Q: What is the target, and where does the binder sit?

A: It is holo-[acyl-carrier-protein] synthase from Bacillus, possibly just one domain of it. The binder, a nanobody, is modelled against a mostly helical patch near the start of the target chain.

Q: Here is the target sequence: MGIDIQSINEIESSIEKHGLKFLNKIFTSEEIAYCSNKHKPSQHFAARFSAKEAFLKALGTGIGSGFCLKDVVVLNKDSGEPYLTYCNQVNRVVIEKKLKAFVSLSHSLEYSIAQVILEHDLT

And the starting nanobody: QVQLQESGGGLVQAGGSLRLSCAVSGILISIAVMYWYRQAPGKQRELVAIILKSGTPQYADSAKGRFTISRDNTKNTVYLQMDNLKPEDTAVYYCNALRRGVGYWGQGTQVTVSS

Predicted complex (target, then binder):
């Protein structure tokens, strides 16, 4: 299990200061399009950042070495429910270890939080 | 209250130029991050250019060397100069502002580049 909390204002400050350098390092073009269309984009960017960090924490020590946050992708079902998908080395690890991830997001006015639970997909 | 209005789109031949404008009311562009996005038919909306609060411009790879973002704080207006236009630049172009966690969008202006 992994949990992460992010200041919405600190994420917005990173966007304001670094622009594309920050956005492209952390988020896919699909994630940027999704968050930017929201009424409060910085809240959604912060939640995605939290989810990516929580996922890497759930993997544990040694496994996340060399992984980029951009390779953990947060998407939404039509219901609005978040789910994770993966690219590159992260995808290979998830397939190899037969991992299934459950993610939950929440926020306040100032913070976004994510929890990720990993289990073996034996179905 | 906050309004963004794009203008300057139109039909142009490949190799031509256009200058887009985004007139902003209700917020000061000097204290916001300003963006240009575009959306081609059947594609997702993509980021083209940013102008940071500092005035520093940044560009997506597809725009580098051909597009220039700028602003005039006294007119509260953001510009996108588009040079050496290609048919793949055909899209609706949107101005966007991020201020205090809130995003604001214009209605878009159509750019069509004929071959």
């Amino acid at each position: 299990m992994g949990i992460d909390i992010q200041s919405i204002n600190e994420i917005e400050s990173s966007i304001e200061k670094h622009g594309l350098k920050f956005l492209n390092k952390i988020f896919t073009s699909e994630e940027i399009a999704y968050c930017s269309n929201k009424h409060k984009p910085s809240q959604h960017f912060a939640a995605r950042f939290s989810a990516k960090e929580a996922f890497l924490k759930a993997l544990g020590t040694g496994i996340g070495s060399g992984f980029c946050l951009k390779d953990v992708v947060v998407l939404n079902k039509d219901s609005g429910e978040p789910y994770l998908t993966y690219c590159n080395q992260v995808n290979r690890v998830v397939i190899e270890k037969k991992l299934k991830a459950f993610v939950s997001l929440s926020h306040s006015l100032e913070y976004s939080i994510a929890q990720v639970i990993l289990e073996h997909d034996l179905t | 209250q906050v309004q963004l209005q794009e203008s300057g789109g139109g039909l142009v031949q490949a190799g031509g130029s256009l200058r887009l404008s985004c007139a902003v009311s209700g917020i000061l562009i000097s204290i916001a991050v300003m963006y240009w996005y575009r959306q081609a038919p059947g594609k997702q909306r993509e980021l083209v250019a940013i102008i940071l609060k500092s005035g520093t411009p940044q560009y997506a790879d597809s725009a580098k060397g051909r597009f220039t973002i700028s602003r005039d704080n006294t007119k509260n207006t953001v510009y996108l100069q588009m040079d050496n236009l290609k048919p793949e630049d055909t899209a609706v172009y949107y101005c966007n502002a991020l201020r205090r966690g809130v995003g604001y969008w214009g209605q878009g202006t159509q750019v069509t580049v004929s071959s």

How should I read the results?

A: All structures and binding effects here are computed, with nothing measured. Residues are numbered sequentially along each chain, not by an antibody scheme. Each step makes one or more swaps in the template, the best nanobody so far.

Q: What does G103T do?

A: It is predicted to bind far worse. Gly103, in the binder's CDR3, makes a backbone-to-backbone hydrogen bond with target His39; with threonine, no reliable complex emerges. Glycine's small size and flexibility may suit that close approach.

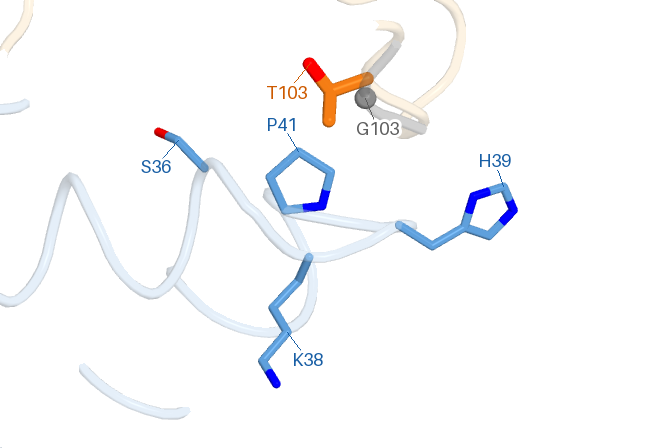
G103T near target Ser36, His39 and Pro41, with the old side chain gray, the new one orange and target residues blue. Here and below, any dashes link polar atoms that lie close in one sampled model; the discussion ignores those that don't recur across predictions.

Q: And L28T+Y59L+G101L+V102L?

A: The modelled interface improves, making this the template. In CDR3, Leu101 keeps the backbone hydrogen bond to target Glu12 and adds packing against Ile8, Asn9 and Glu12. Leu102 rests on target His39 and Lys40, where valine made only glancing contact. Binder position 28 stays off the target, and 59 still just brushes it. The added CDR3 packing plausibly helps, though no swap is isolated.

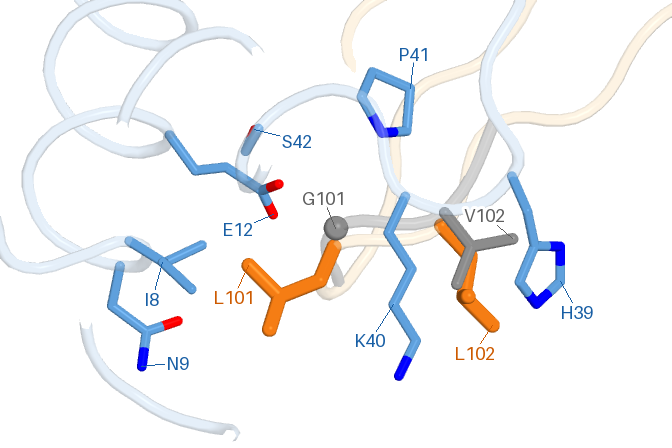
G101L+V102L beside target Ile8, Asn9, Glu12, His39 and Lys40.

Q: What about I50L+L52A+L59V+L101G?

A: This is far inferior by the score. Glycine at binder position 101 keeps the backbone bond but gives up the packing on target Ile8, Asn9 and Glu12, while CDR2 contacts change less. That loss may matter, but the other swaps could contribute.

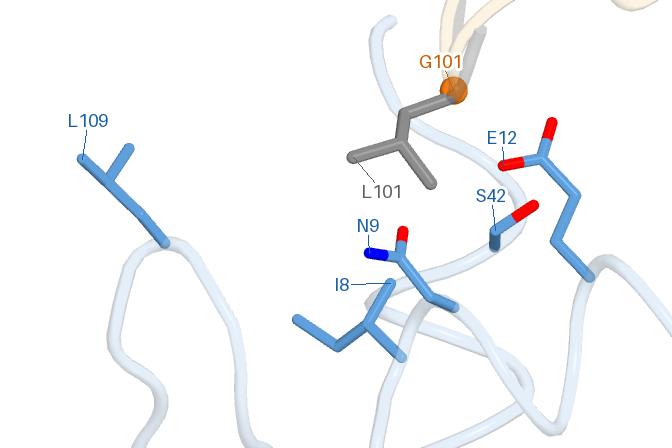
L101G with target Ile8, Asn9 and Glu12.

Q: How does V33G+L52S+L59T+L102I fare?

A: The modelled interface deteriorates sharply, leaving no dependable placement. The binder loses the CDR1 valine that lay against target Glu16, two CDR2 leucines turn polar, and the side chain beside target His39 changes shape. Their effects cannot be separated.

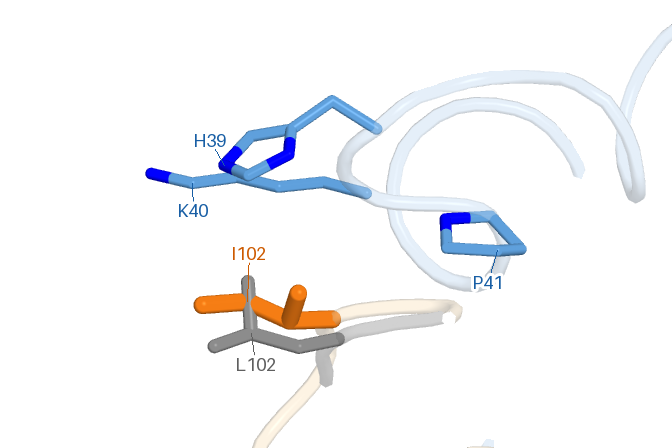
L102I near target His39, Lys40 and Pro41.

Q: Next, L52I+L59N+L98D+L102I?

A: It is predicted to bind much worse, and its position becomes uncertain. In the template, binder Leu98 touches target Glu12 and Pro41. Aspartate would put a negative charge beside that glutamate, a possible cause among several.

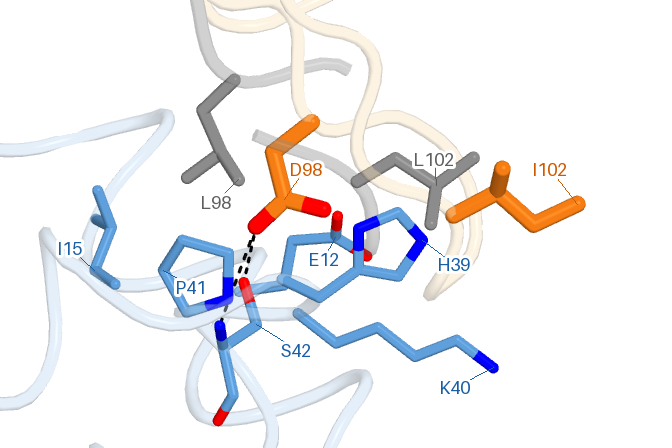
L98D+L102I with target Glu12, His39, Lys40 and Pro41.

Q: What happens with I29V+T56K+R100G+L102E?

A: By the score it is greatly inferior, with no trustworthy docking. Binder Ile29 and Thr56 had no lasting target contact, so suspicion falls on CDR3. Glycine could loosen the backbone that bonds to target Glu12, and glutamate replaces the leucine lying against target His39 and Lys40.

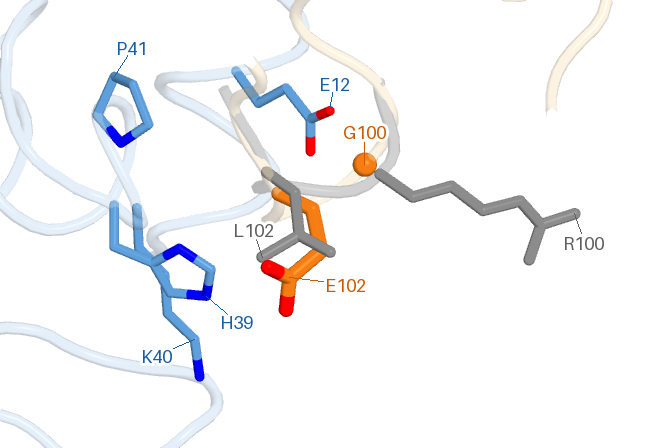
R100G+L102E near target Glu12, His39 and Lys40.

Q: And L52E+K53V+L102P+G103S?

A: The modelled interface deteriorates severely, and the binder finds no settled position. Valine cannot make the salt bridge between CDR2 Lys53 and target Glu16, and Glu52 brings a like charge near that glutamate. Proline may also distort CDR3 beside target His39.

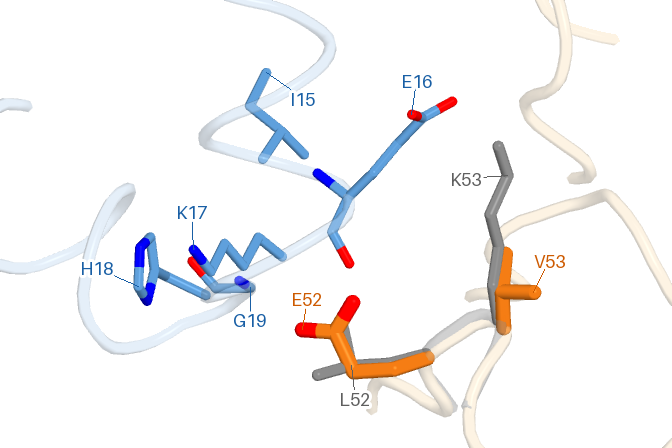
L52E+K53V laid onto the template's pose, near target Ile15, Glu16 and Lys17.

Q: What comes of Y35W+R99Y?

A: This pair is predicted to bind better and becomes the template. In CDR1, Tyr35 only grazed target Ile15, whereas tryptophan nestles against Ile15 and Leu23. Binder position 99 skims target Glu12 before and after. Covering that hydrophobic patch may outweigh small packing losses at target Gly19 and Ile8, though either swap could be responsible.

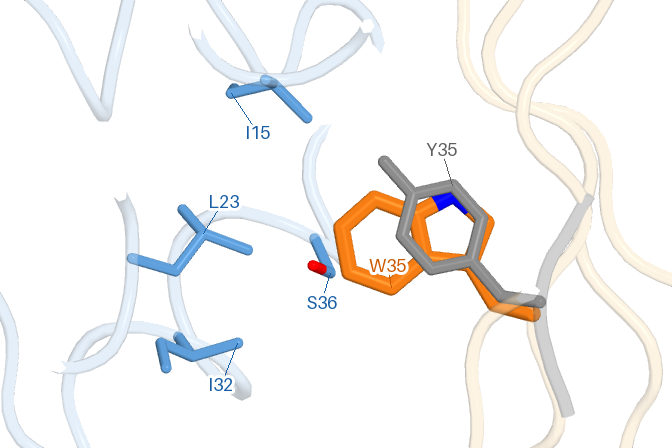
Y35W with target Ile15, Leu23, Ile32 and Ser36.

Q: How about L98R+G103R?

A: It is markedly inferior by the score. Binder Arg98 gains a salt bridge to target Glu12 and a hydrogen bond to Ser42, while Arg103 reaches the target's Ser36 backbone and Pro41. However, CDR3 loses its backbone bonds to target Glu12 and His39. The long side chains appear to shift the loop, costing more than their new contacts repay.

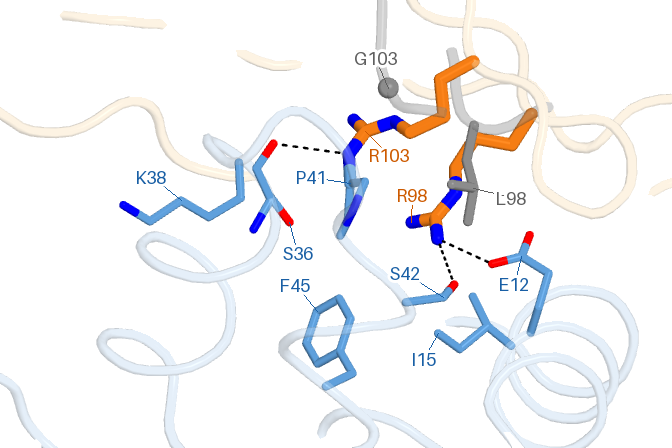
L98R+G103R among target Glu12, Ser36, Pro41 and Ser42.

Q: What does W35F do?

A: The modelled interface improves, so Phe35 enters the template. It touches target Ile15 and Leu23 more lightly than tryptophan did, while binder Gln44 regains a hydrogen bond to target Ser29 and binder Ile50 again meets target Gly19. The smaller ring may let the whole face seat more comfortably.

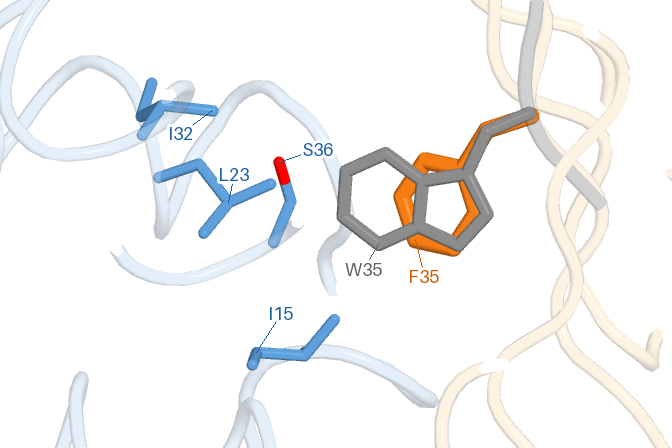
W35F beside target Ile15 and Leu23.

Q: And K53W+L98D+Y99R+G103V?

A: This is predicted to bind far worse, with no convincing arrangement. It removes the salt bridge to target Glu16, replaces the leucine contacting target Glu12, Ile15 and Pro41 with an acid, and adds a branched side chain beside target His39. Any of these could hurt.

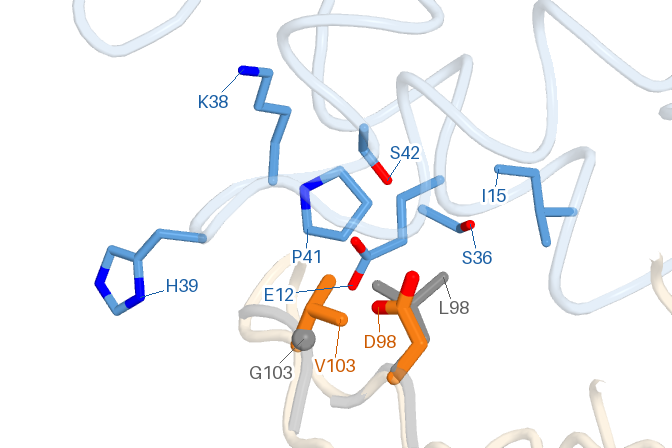
L98D+G103V laid onto the template's pose, near target Glu12, Ile15, His39 and Pro41.

Q: What about F35W+L101F?

A: The result is inferior by the score. Binder Trp35 presses on target Ile15 and Leu23 again, and Phe101 reaches target Ile8 and Asn9 as well as Glu12, but contacts with target Ser29 and Gly19 disappear. Tryptophan already trails phenylalanine at 35, so Phe101 need not be at fault.

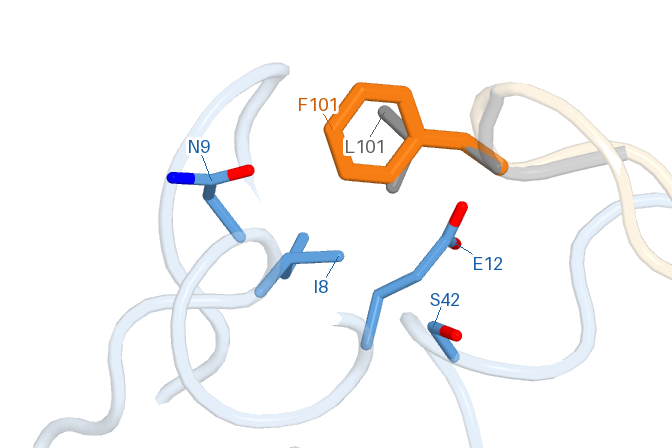
L101F against target Ile8, Asn9 and Glu12.

Q: How does L59V+L98D+R100H+G103D turn out?

A: The modelled interface deteriorates greatly, and no reliable complex remains. The three CDR3 swaps alter residues that held target Glu12, His39 and Pro41. Making the loop more negative near Glu12 is a plausible problem, though not an isolated one.

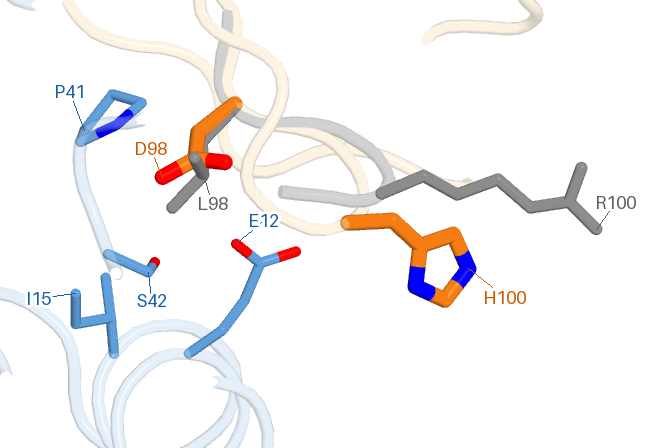
L98D+R100H laid onto the template's pose, near target Glu12, Ile15 and Pro41.

Q: And V33K alone?

A: It is predicted to bind much worse, with no dependable placement. Binder Val33 sits against target Glu16, so a positive charge might look attractive. The outcome suggests a snug spot that cannot accommodate a long, charged side chain.

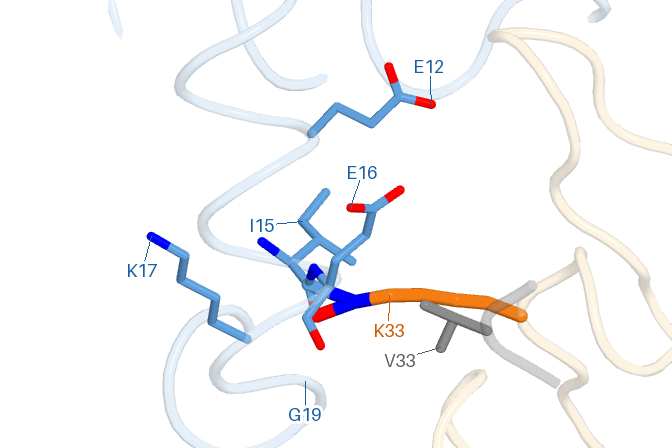
V33K near target Glu12, Ile15 and Glu16.

Q: What follows from I50L+Q58L?

A: By the score it is far inferior, and the docking becomes uncertain. Both CDR2 residues lay against target Gly19 and Leu20, and Gln58 also hydrogen-bonded to the target backbone at His18 and Leu20. Leucine's side chain cannot make those bonds, although the changed shape at 50 may also count.

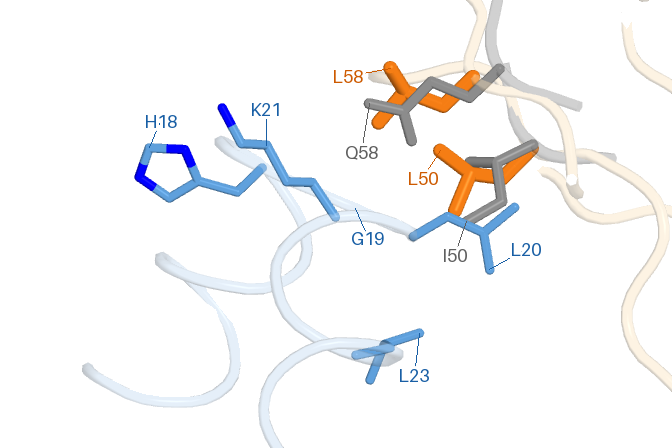
I50L+Q58L beside target His18, Gly19 and Leu20.

Q: What about I50V?

A: The modelled interface holds about level, and the template keeps Ile50. Valine retains contact with target Leu20 but loses Gly19, suggesting that the latter contact adds little.

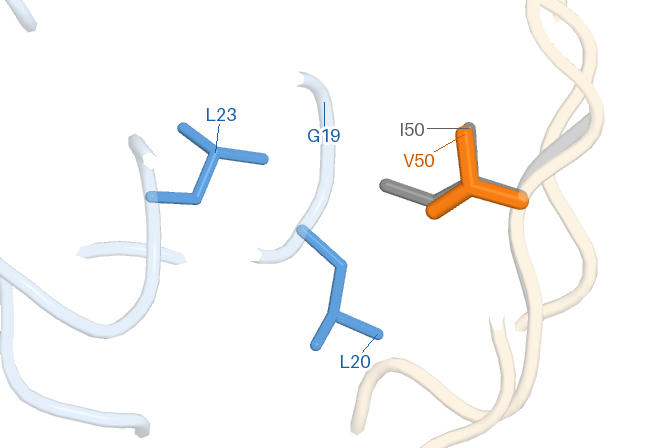
I50V with target Gly19, Leu20 and Leu23.

Q: And I31N+F35Y+L102I+G103S?

A: This is predicted to bind worse. Binder Ile102 keeps its contacts, Ser103 preserves the bond to target His39 and adds contact with Pro41, and Asn31 stays off the interface. However, Tyr35 no longer brushes target Leu23, and binder Arg100 loses its backbone bond to target Glu12. Other contacts with target Ser29 and Ile15 also go, with no single swap clearly responsible.

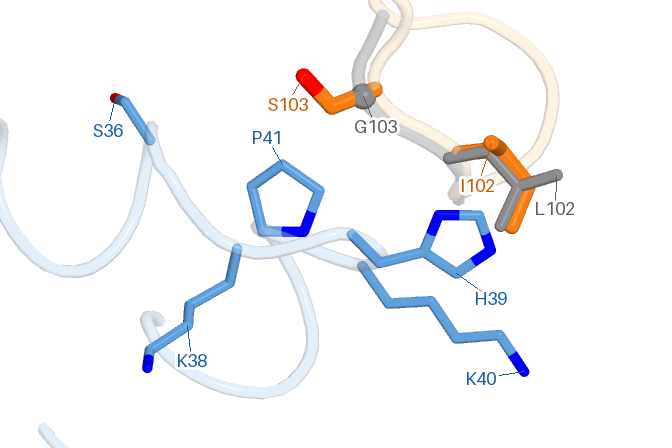
L102I+G103S near target His39, Lys40 and Pro41.

Q: What does I50A do?

A: It is roughly equal by the score, so the template stands. Alanine still reaches target Leu20, and binder Phe35 settles against target Leu23, perhaps offsetting the lost contacts with target Gly19 and Ser29. Bulk seems unnecessary at 50.

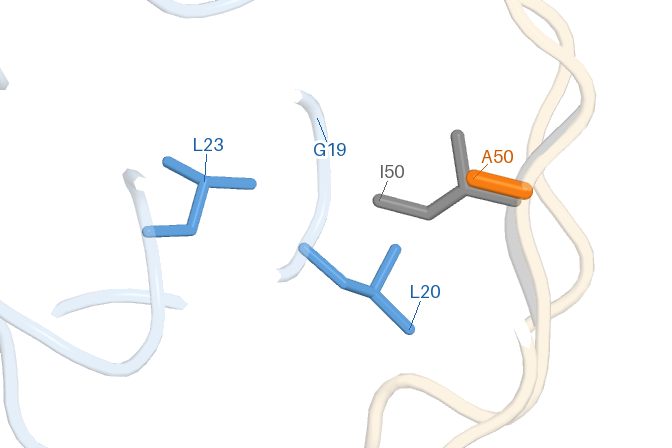
I50A with target Gly19, Leu20 and Leu23.

Q: How does I50T+L52H+Q58Y+R100N fare?

A: The modelled interface deteriorates sharply, without a credible placement. Three swaps remake the CDR2 surface facing target residues Ile15 to Leu20, including the hydrogen-bonding Gln58, and the fourth alters CDR3 beside target Glu12. Losing the glutamine may matter, but it is never swapped alone.

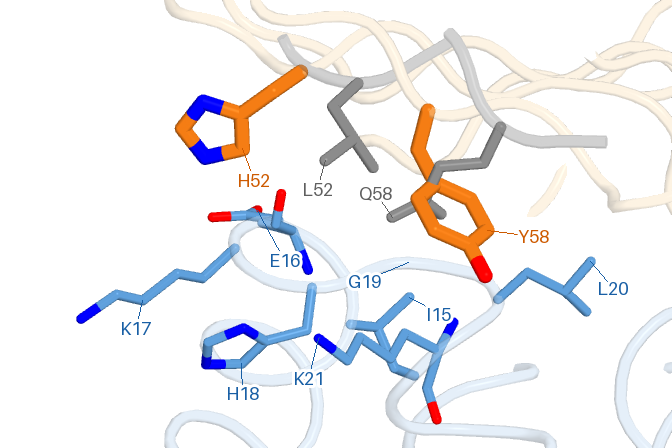
L52H+Q58Y near target Glu16, His18, Gly19 and Leu20.

Q: Which design comes out best?

A: The template carrying L28T+Y35F+Y59L+R99Y+G101L+V102L. It is predicted to bind far better than the start, with a confidently modelled interface.

Its sequence is: QVQLQESGGGLVQAGGSLRLSCAVSGITISIAVMFWYRQAPGKQRELVAIILKSGTPQLADSAKGRFTISRDNTKNTVYLQMDNLKPEDTAVYYCNALYRLLGYWGQGTQVTVSS

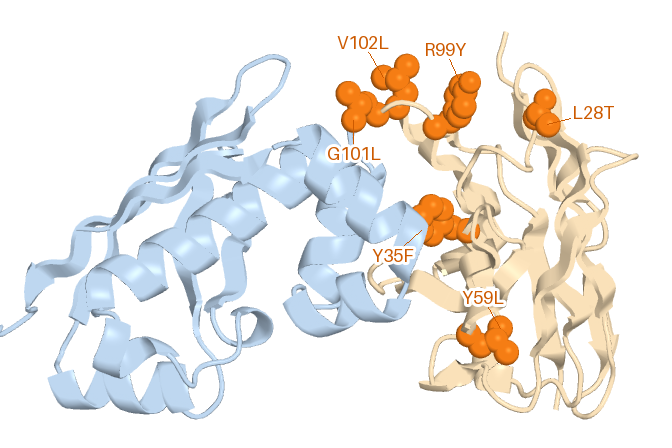
The whole final complex, with the target pale blue, the binder pale orange and side chains that differ from the start as orange spheres.

Q: What does this target want from a binder?

A: The predictions favor a CDR3 that keeps its backbone hydrogen bonds, from Arg100 and Leu101 to target Glu12 and from Gly103 to target His39. Leucines at binder positions 98, 101 and 102 supply the surrounding packing, although none is tested alone.

In CDR1, they favor compact Val33 against target Glu16, and phenylalanine over tryptophan at 35, facing target Ile15 and Leu23. In CDR2, the best design keeps Lys53 paired with target Glu16 and Gln58 bonded to the target backbone, while position 50 accepts isoleucine, valine or alanine. The binder's framework residues Tyr37, Gln44, Leu47 and Trp105 complete the interface around target Leu20, Ser29 and Ser36, but their alternatives are untested.

The clearest things to avoid are lysine at binder position 33 and threonine at 103. Charged residues at 98 also fare badly, though always alongside other swaps. Overall, the predictions favor moderately sized hydrophobic side chains that add contact while leaving the backbone hydrogen bonds intact.